# A nanobody against a Xanthomonadaceae DUF6869 protein

The surface this nanobody covers is a patch of helices and adjoining loops on a DUF6869 domain-containing protein from Xanthomonadaceae. Aromatic and aliphatic side chains lie exposed there among several acidic residues.

Target sequence: MDRWSSIGEWADAYIRVYDQDASLDETHPDYLAAYEFMVELVGPAAEECWDGILAVVERRPSEKVLGMLAAGPVEDLINHSGNEFIDRIEERSRRDPFFRQMLHGVWESGSREVWARVEAARGVNGNAA

Starting nanobody (VHH): QVQLQESGGGLVQPGGSLRLSCAASGRTISTDHLSWFRQAPGKEREFVAVAFSSPGVTFYADSVQGRFTVSRDDAKNTVYLQMNSLKPEDTAVYYCAILHIGESGRYYLYWGQGTQVTVSA

Residues are numbered sequentially along each chain, with no antibody numbering scheme. All structures and binding outcomes here are predicted, and none is measured.

In the starting model, the binder's CDR1 and CDR2 meet target Glu26, Thr27, Tyr31, Leu32 and Tyr35. Its framework residues Phe37 and Trp111 cover target Val39, while CDR3 reaches across to target Ala71, Glu75 and Trp107.

## Candidate 1: p.Phe59Lys

Binder Phe59, in CDR2, rests against target Thr27 and Leu32. If it becomes lysine, predicted binding goes down, so the starting design stays. Lys59 keeps target Leu32 but loses Thr27, probably because a flexible chain covers this patch less fully than a ring.

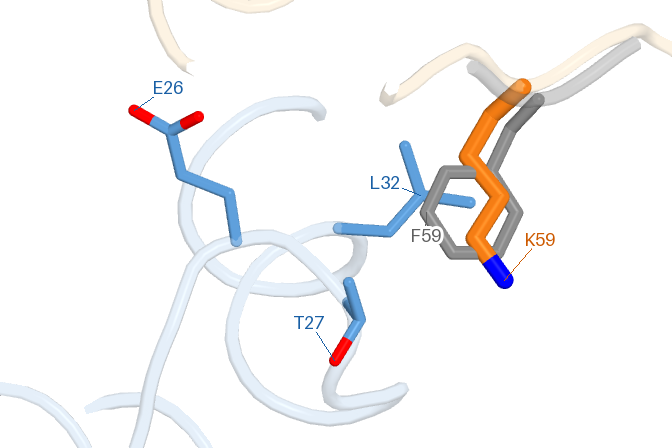
The p.Phe59Lys site, with the old side chain gray, the new one orange, and target Glu26, Thr27 and Leu32 blue. Only one of the repeated predictions is pictured each time, with dashes for its possible hydrogen bonds; only those that persist from model to model count as bonds in the text.

## Candidate 2: p.Leu99Asp

Binder Leu99, in CDR3, lies against target Tyr35. Calculations indicate that aspartate here strongly disfavors complex formation, and it is dropped. The model cannot place this variant reliably, so its contacts are unknown. Burying a carboxylate against an aromatic ring is a plausible cost.

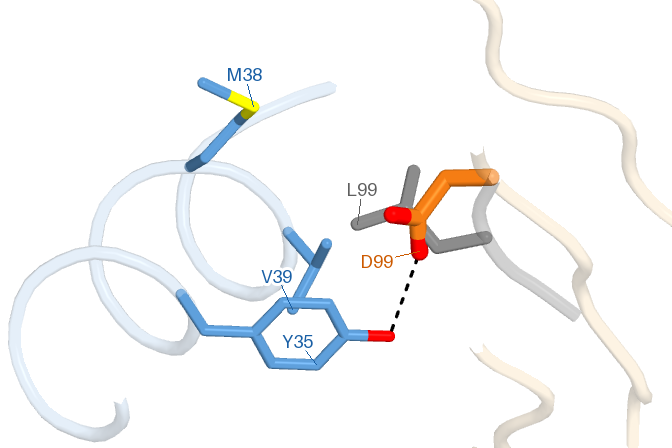
The p.Leu99Asp site with target Tyr35, Met38 and Val39.

## Candidate 3: p.Ser54Thr/p.Phe59Lys/p.Ser104Arg

In the binder's CDR2, Ser54 hydrogen-bonds to target Glu26 and Phe59 touches target Thr27 and Leu32. CDR3 Ser104 has no stable partner. Compared with the start, the three mutations produce tighter predicted binding, making this the best design so far.

Thr54 preserves the hydrogen bonds, and Lys59 again holds only target Leu32. Arg104 lies against target Ala71 and Trp107, forms a salt bridge with target Glu75 and hydrogen-bonds to the backbone of target Gly105. Arginine's long, positively tipped chain appears to suit this mixed patch, although its contribution is not isolated.

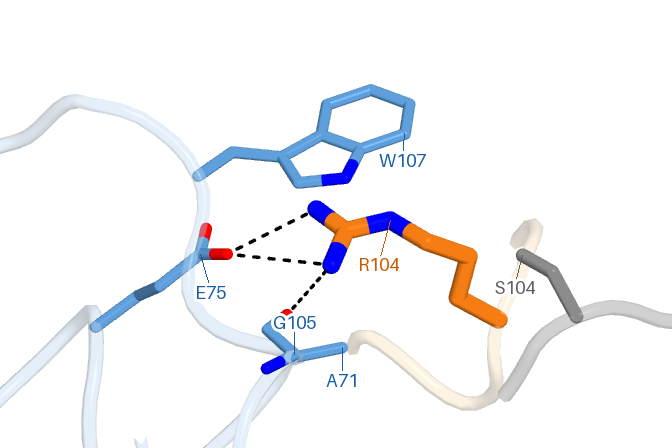
The p.Ser104Arg site with target Ala71, Glu75, Gly105 and Trp107.

## Candidate 4: p.Lys59Phe/p.Gly102Ser/p.Arg104Asp

Binder Lys59 touches target Leu32, CDR3 Gly102 has no lasting contact, and Arg104 holds the patch around target Glu75. Following these mutations, the binder is expected to bind less tightly, so candidate 3 stays.

Phe59 regains target Thr27 and Ser102 remains free, but Asp104 only grazes target Trp107. Replacing a salt bridge with a like charge probably outweighs the restored packing.

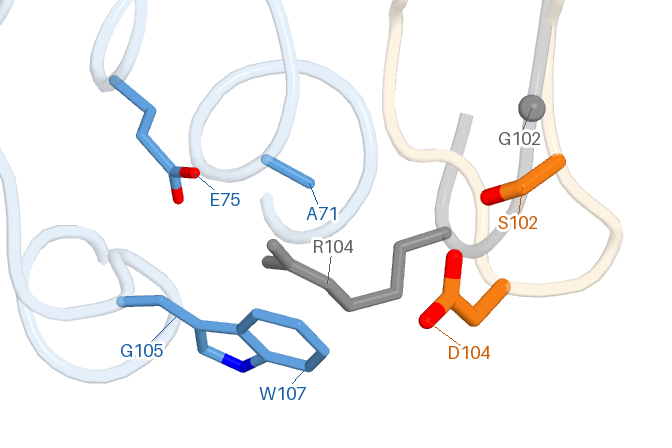
The p.Gly102Ser/p.Arg104Asp sites with target Ala71, Glu75, Gly105 and Trp107.

## Candidate 5: p.Tyr107Leu

Binder Tyr107, in CDR3, covers target Met38, Val42, Gly72 and Pro73. With leucine there, modelled binding is up against candidate 3, and the mutation is carried forward.

Leu107 retains target Met38, Val42 and Pro73, while binder Arg104 loses its hydrogen bond to the target backbone. These contacts do not explain the gain, though a smaller, nonpolar side chain may settle more easily into this hydrophobic site.

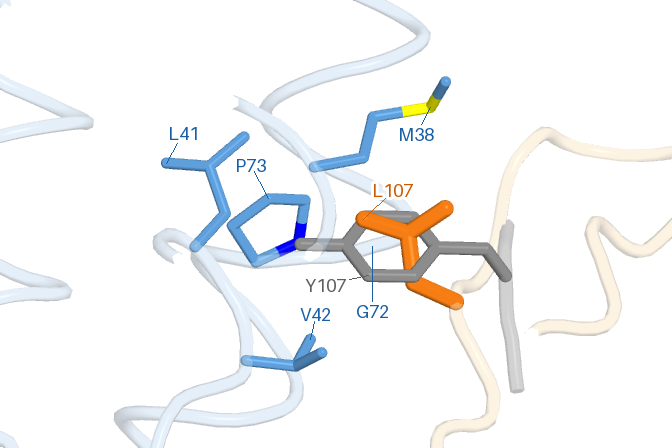
The p.Tyr107Leu site with target Met38, Val42, Gly72 and Pro73.

## Candidate 6: p.Arg104Ser/p.Leu107Ile/p.Tyr108Ser

In CDR3, Arg104 engages target Ala71, Glu75 and Trp107, Leu107 meets target Met38, Val42 and Pro73, and Tyr108 has no regular partner. What happens to predicted binding is that it falls sharply, leaving candidate 5 in place.

Ser104 only skims the target, Ile107 touches target Met38 and Gly72, and Ser108 stays free. The lost salt bridge and packing at binder position 104 are likely costs, possibly compounded by isoleucine's different branching.

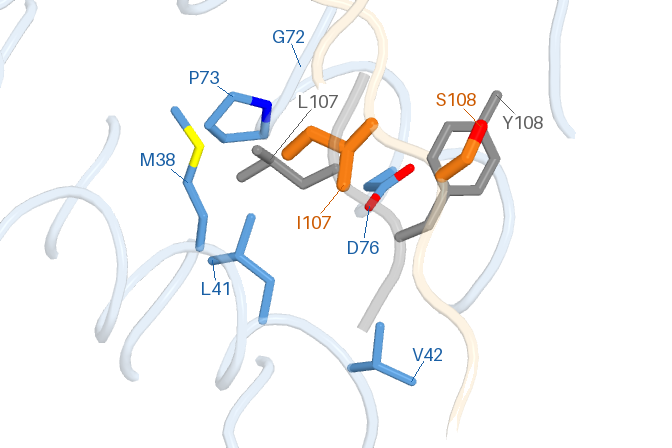
The p.Leu107Ile/p.Tyr108Ser sites with target Met38, Val42, Gly72 and Pro73.

## Candidate 7: p.Ile101Thr/p.Arg104Leu/p.Arg106Ile

CDR3 Ile101 sits against target Met38, while binder Arg104 and Arg106 both pair with target Glu75. If all three are replaced, computed binding drops steeply, and the set is discarded. No dependable bound structure emerges. Removing both positive charges beside target Glu75 may be responsible, along with a more polar neighbor for target Met38.

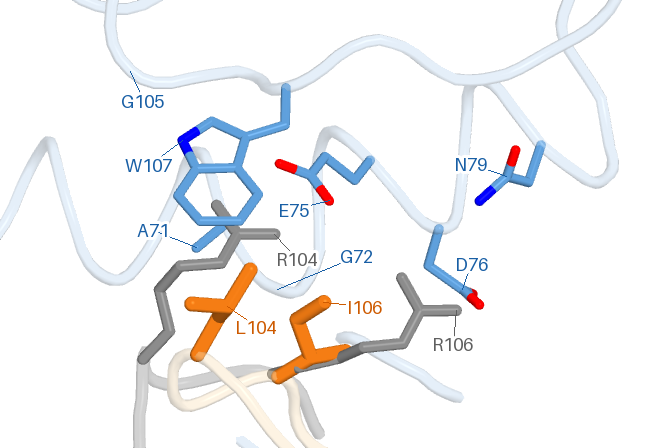
The p.Arg104Leu/p.Arg106Ile sites, overlaid on the earlier design's pose, with target Ala71, Glu75, Asp76 and Trp107.

## Candidate 8: p.Gly56Asp/p.Gly102Ser/p.Tyr108Ser

Binder Gly56 in CDR2, and Gly102 and Tyr108 in CDR3, all lack persistent target contacts. Calculations indicate that mutating them together favors complex formation, and this becomes the best design so far.

The new residues also lack stable partners. Elsewhere, binder Lys59 gains packing and a hydrogen bond to the backbone at target Thr27, and binder Gly105 bonds backbone to backbone with target Gly72. The benefit may come from how the loops sit, and no single mutation can be credited.

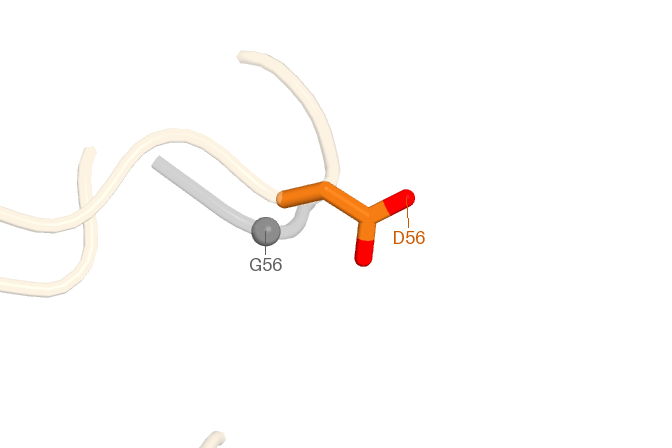
The p.Gly56Asp site, with no target residue near enough to draw.

## Candidate 9: p.His33Ile/p.Ser35Phe/p.Leu107Phe

In CDR1, His33 hydrogen-bonds to target Tyr31 and Ser35 to target Tyr35. Binder Leu107 now contacts target Met38 and Gly72. Compared with candidate 8, these mutations produce much looser predicted binding and are not kept.

Ile33 and Phe35 still touch target Tyr35, and Phe107 spreads over more of the target, but both CDR1 hydrogen bonds vanish. Added hydrophobic bulk seems a poor substitute for polar partners to the target tyrosines.

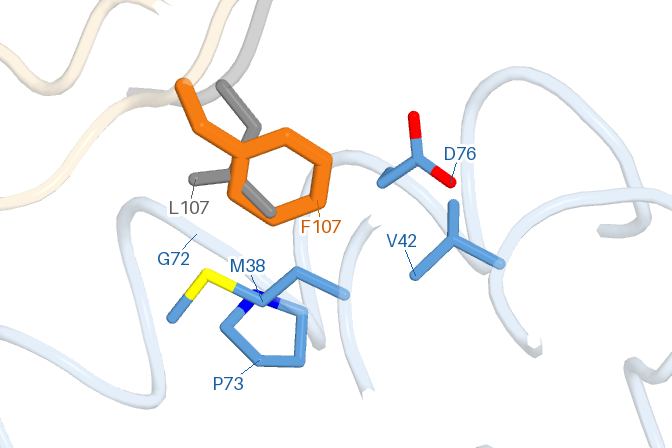
The p.Leu107Phe site with target Met38, Val42, Gly72, Pro73 and Asp76.

## Candidate 10: p.Leu99Ile/p.Gly105Asn/p.Leu107Ser

Binder Leu99 touches target Tyr35 and Val39, binder Gly105 bonds to target Gly72, and Leu107 meets target Met38 and Gly72. Following these CDR3 mutations, the binder is predicted to bind far less tightly, so candidate 8 stays.

Ile99 loses target Val39, Asn105 trades the backbone bond for contact with target Met68, and Ser107 merely brushes target Asp76. The loop probably loses support at several points at once.

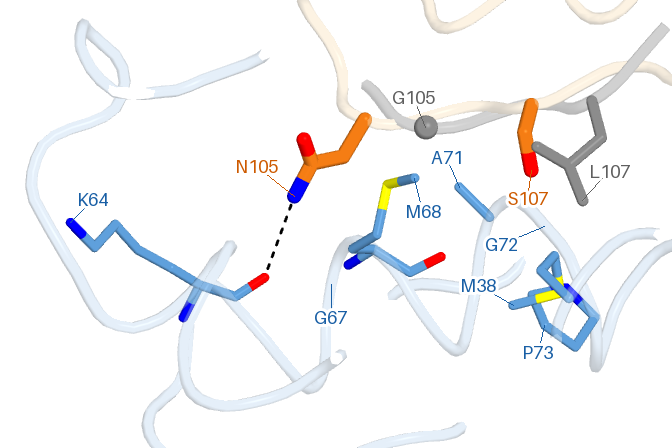
The p.Gly105Asn/p.Leu107Ser sites with target Met38, Met68, Ala71 and Gly72.

## Candidate 11: p.Val57Thr/p.Gly105Arg/p.Leu107Val

CDR2 Val57 rests on target Glu26 and Thr27, while binder Gly105 and Leu107 both meet target Gly72. With all three mutated, modelled binding is far down against candidate 8, which is retained.

Thr57 loses target Thr27, and Val107 touches target Met38, Ala71 and Gly72. Arg105 gives up the backbone bond and approaches the like charge of target Lys64, while binder Arg104 loses its salt bridge. Bulk and repulsion may together displace CDR3.

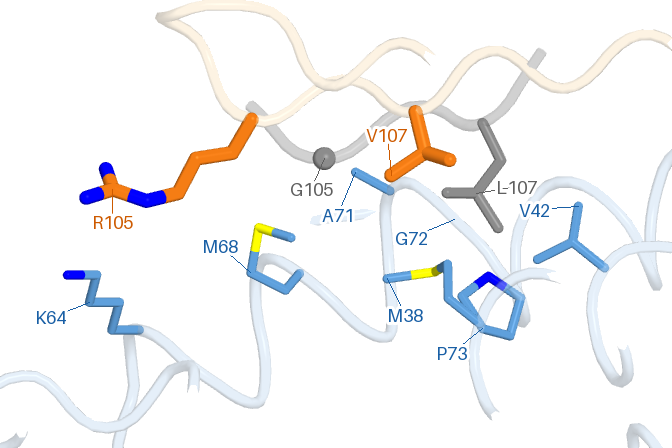
The p.Gly105Arg/p.Leu107Val sites with target Met38, Lys64, Met68 and Gly72.

## Candidate 12: p.Ile101Ser

Binder Ile101 leans on target Met38. What happens with serine here is that predicted binding goes down, so isoleucine stays. Ser101 holds no stable contact, and binder Lys59 releases target Thr27. Binder Leu99 picks up target Met38, but apparently cannot replace the hydrophobic cover that isoleucine provides.

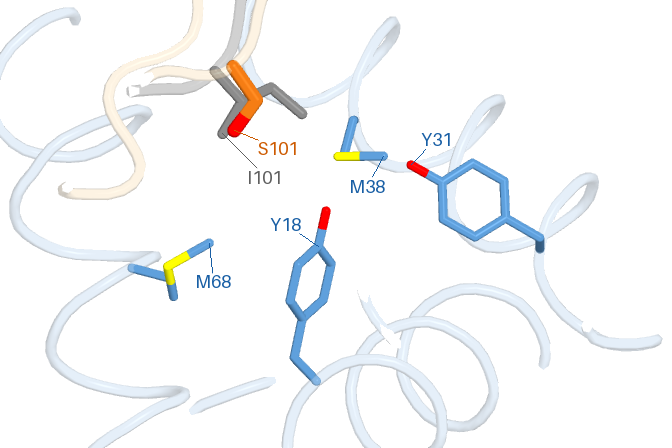
The p.Ile101Ser site with target Tyr18, Tyr31, Met38 and Met68.

## Candidate 13: p.His33Tyr/p.Ser53His/p.Leu109Ile

Binder His33 bonds to target Tyr31 and touches target Glu26 and Tyr35. CDR2 Ser53 grazes target Glu26, and CDR3 Leu109 covers target Val39. If these mutations are applied, expected binding falls sharply, and they are dropped.

Tyr33 keeps only target Tyr35, which binder Phe52 now loses. His53 and Ile109 match their predecessors' contacts, so the larger ring at binder position 33 is the likeliest, though unproven, cause.

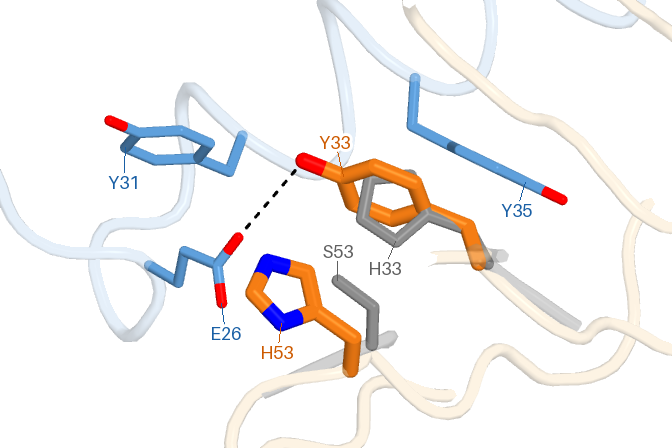
The p.His33Tyr/p.Ser53His sites with target Glu26, Tyr31 and Tyr35.

## Candidate 14: p.Val57Leu/p.Glu103Ser/p.Leu109Val

Binder Val57 contacts target Glu26 and Thr27, CDR3 Glu103 skims target Met68, and Leu109 meets target Val39. Calculations indicate that the combination disfavors complex formation, so candidate 8 stays.

Leu57 keeps both partners, Ser103 has none, and Val109 adds target Val42. Binder Lys59 loses its hold on target Thr27, which may matter, but the contacts offer no clear explanation.

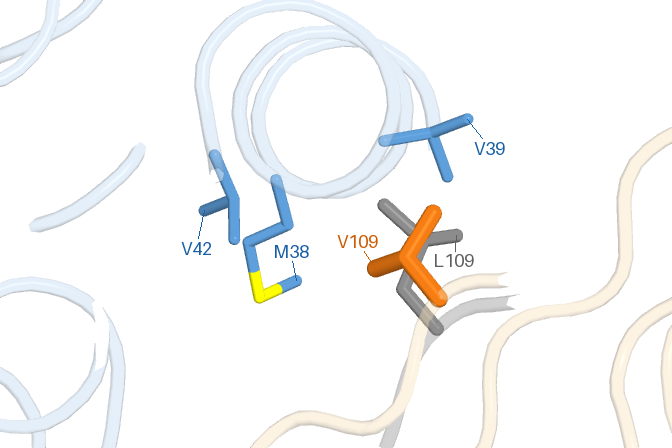
The p.Leu109Val site with target Met38, Val39 and Val42.

## Candidate 15: p.Ser35His/p.Val50Phe/p.Ser53Ala

Binder Ser35 and CDR2 Val50 both adjoin target Tyr35, and Ser53 brushes target Glu26. Compared with the best design so far, these mutations produce much looser computed binding and are set aside.

His35 now meets target Val39, Phe50 meets target Glu36 and Val39, and Ala53 remains marginal. Both enlarged residues lose target Tyr35, suggesting that they crowd the space its ring needs. A new salt bridge from binder Lys59 to target Glu36 does not compensate.

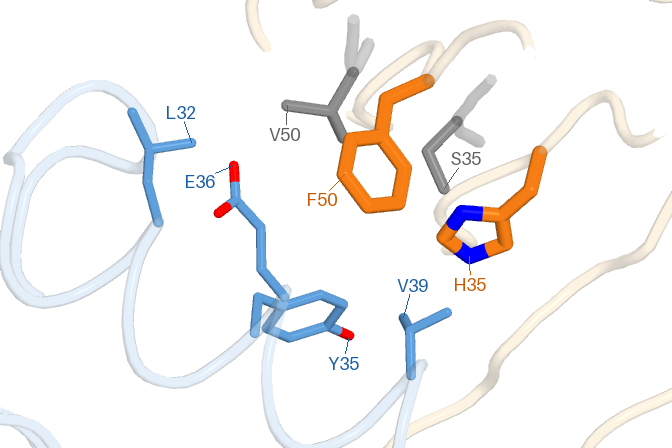
The p.Ser35His/p.Val50Phe sites with target Leu32, Tyr35, Glu36 and Val39.

## Candidate 16: p.Leu34Lys/p.Ser35Thr/p.Val57Pro

CDR1 Leu34 lightly touches target Tyr35, to which Ser35 hydrogen-bonds, and Val57 spans target Glu26 and Thr27. Following these mutations, the binder is predicted to bind far less tightly, and none is kept.

Lys34 has no stable target partner, Thr35 keeps the bond without the packing, and Pro57 loses target Glu26. Leu34 probably faces the nanobody's core, where a charge could disturb the fold, and proline may distort CDR2.

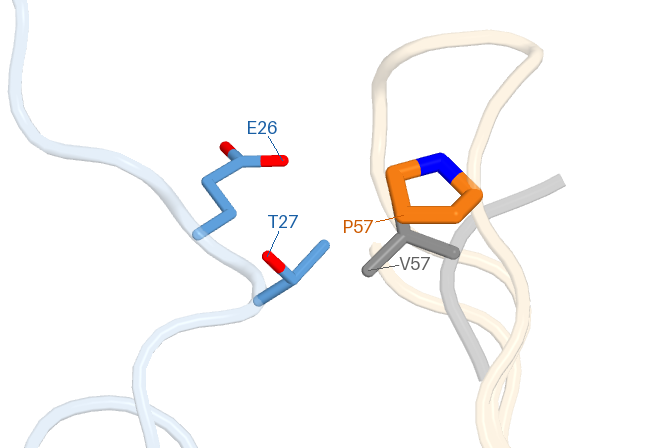
The p.Val57Pro site with target Glu26 and Thr27.

## Candidate 17: p.Thr54Ser/p.Ile101Val/p.Gly105Asn

Binder Thr54 bonds to target Glu26, Ile101 contacts target Met38, and binder Gly105 pairs with the backbone of target Gly72. With these mutations, modelled binding is far down against candidate 8, which stands.

Ser54 keeps its bond, but Val101 no longer reaches target Met38. Asn105 exchanges the bond to target Gly72 for bonds to target Tyr14 and the Met68 backbone. The new bonds seem insufficient to offset the lost packing and backbone pairing.

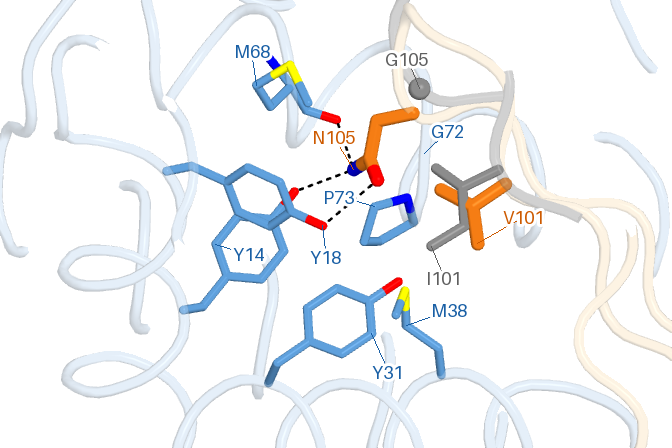
The p.Ile101Val/p.Gly105Asn sites with target Tyr14, Met38, Met68 and Gly72.

## Candidate 18: p.Leu107Tyr

Binder Leu107 rests on target Met38 and Gly72. What happens when tyrosine returns is that predicted binding drops steeply, so leucine stays. Tyr107 keeps both contacts and adds target Val42 and Pro73, so lost contact is not the explanation. The result agrees with candidate 5 and suggests that the ring or its hydroxyl fits poorly here.

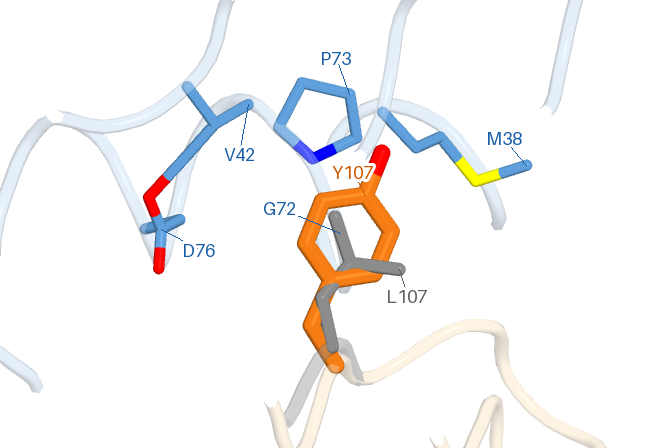
The p.Leu107Tyr site with target Met38, Val42, Gly72, Pro73 and Asp76.

## The resulting design and what the target favors

The best design overall is candidate 8, which carries p.Ser54Thr/p.Gly56Asp/p.Phe59Lys/p.Gly102Ser/p.Ser104Arg/p.Tyr107Leu/p.Tyr108Ser. It is predicted to bind far better than the start, with a confidently modelled interface.

Its sequence: QVQLQESGGGLVQPGGSLRLSCAASGRTISTDHLSWFRQAPGKEREFVAVAFSTPDVTKYADSVQGRFTVSRDDAKNTVYLQMNSLKPEDTAVYYCAILHISERGRLSLYWGQGTQVTVSA

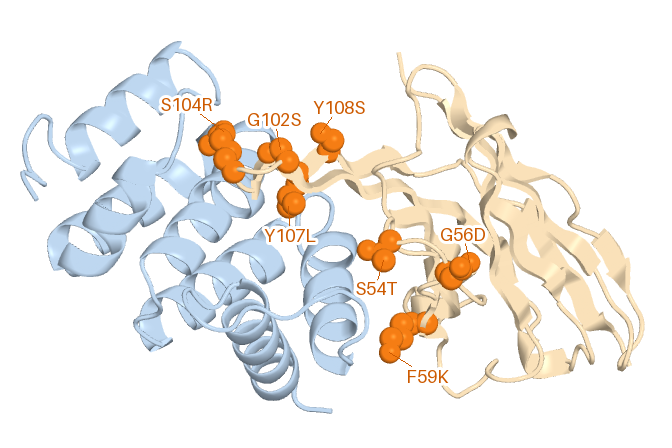
The whole final complex, with the target pale blue, the binder pale orange and side chains that differ from the start as orange spheres.

Around target Tyr31 and Tyr35, the predictions favor hydrogen bonds from binder His33 and Ser35, backed by hydrophobic Val50, Phe52 and Leu99. Binder Phe37, Leu109 and Trp111 cover target Val39. At target Glu26 and Thr27, the favored design has a small hydroxyl side chain at binder position 54 and valine at 57. Binder Lys59 contacts this loop too, but is unfavorable when introduced alone.

In CDR3, the clearest predicted preferences are for aliphatic Ile101 and Leu107 beside target Met38, each supported by single mutations. Combined mutations also point to binder Arg104, which offers a charge to target Glu75 and packing to target Trp107, and to glycine at binder position 105, which likely lets the backbone approach target Gly72.

The predictions argue against aspartate at binder position 99, serine at 101 and tyrosine at 107. With less certainty about individual causes, they also disfavor replacing binder His33 or Arg104, putting a charge at 34, and adding bulk at 35, 50 or 105.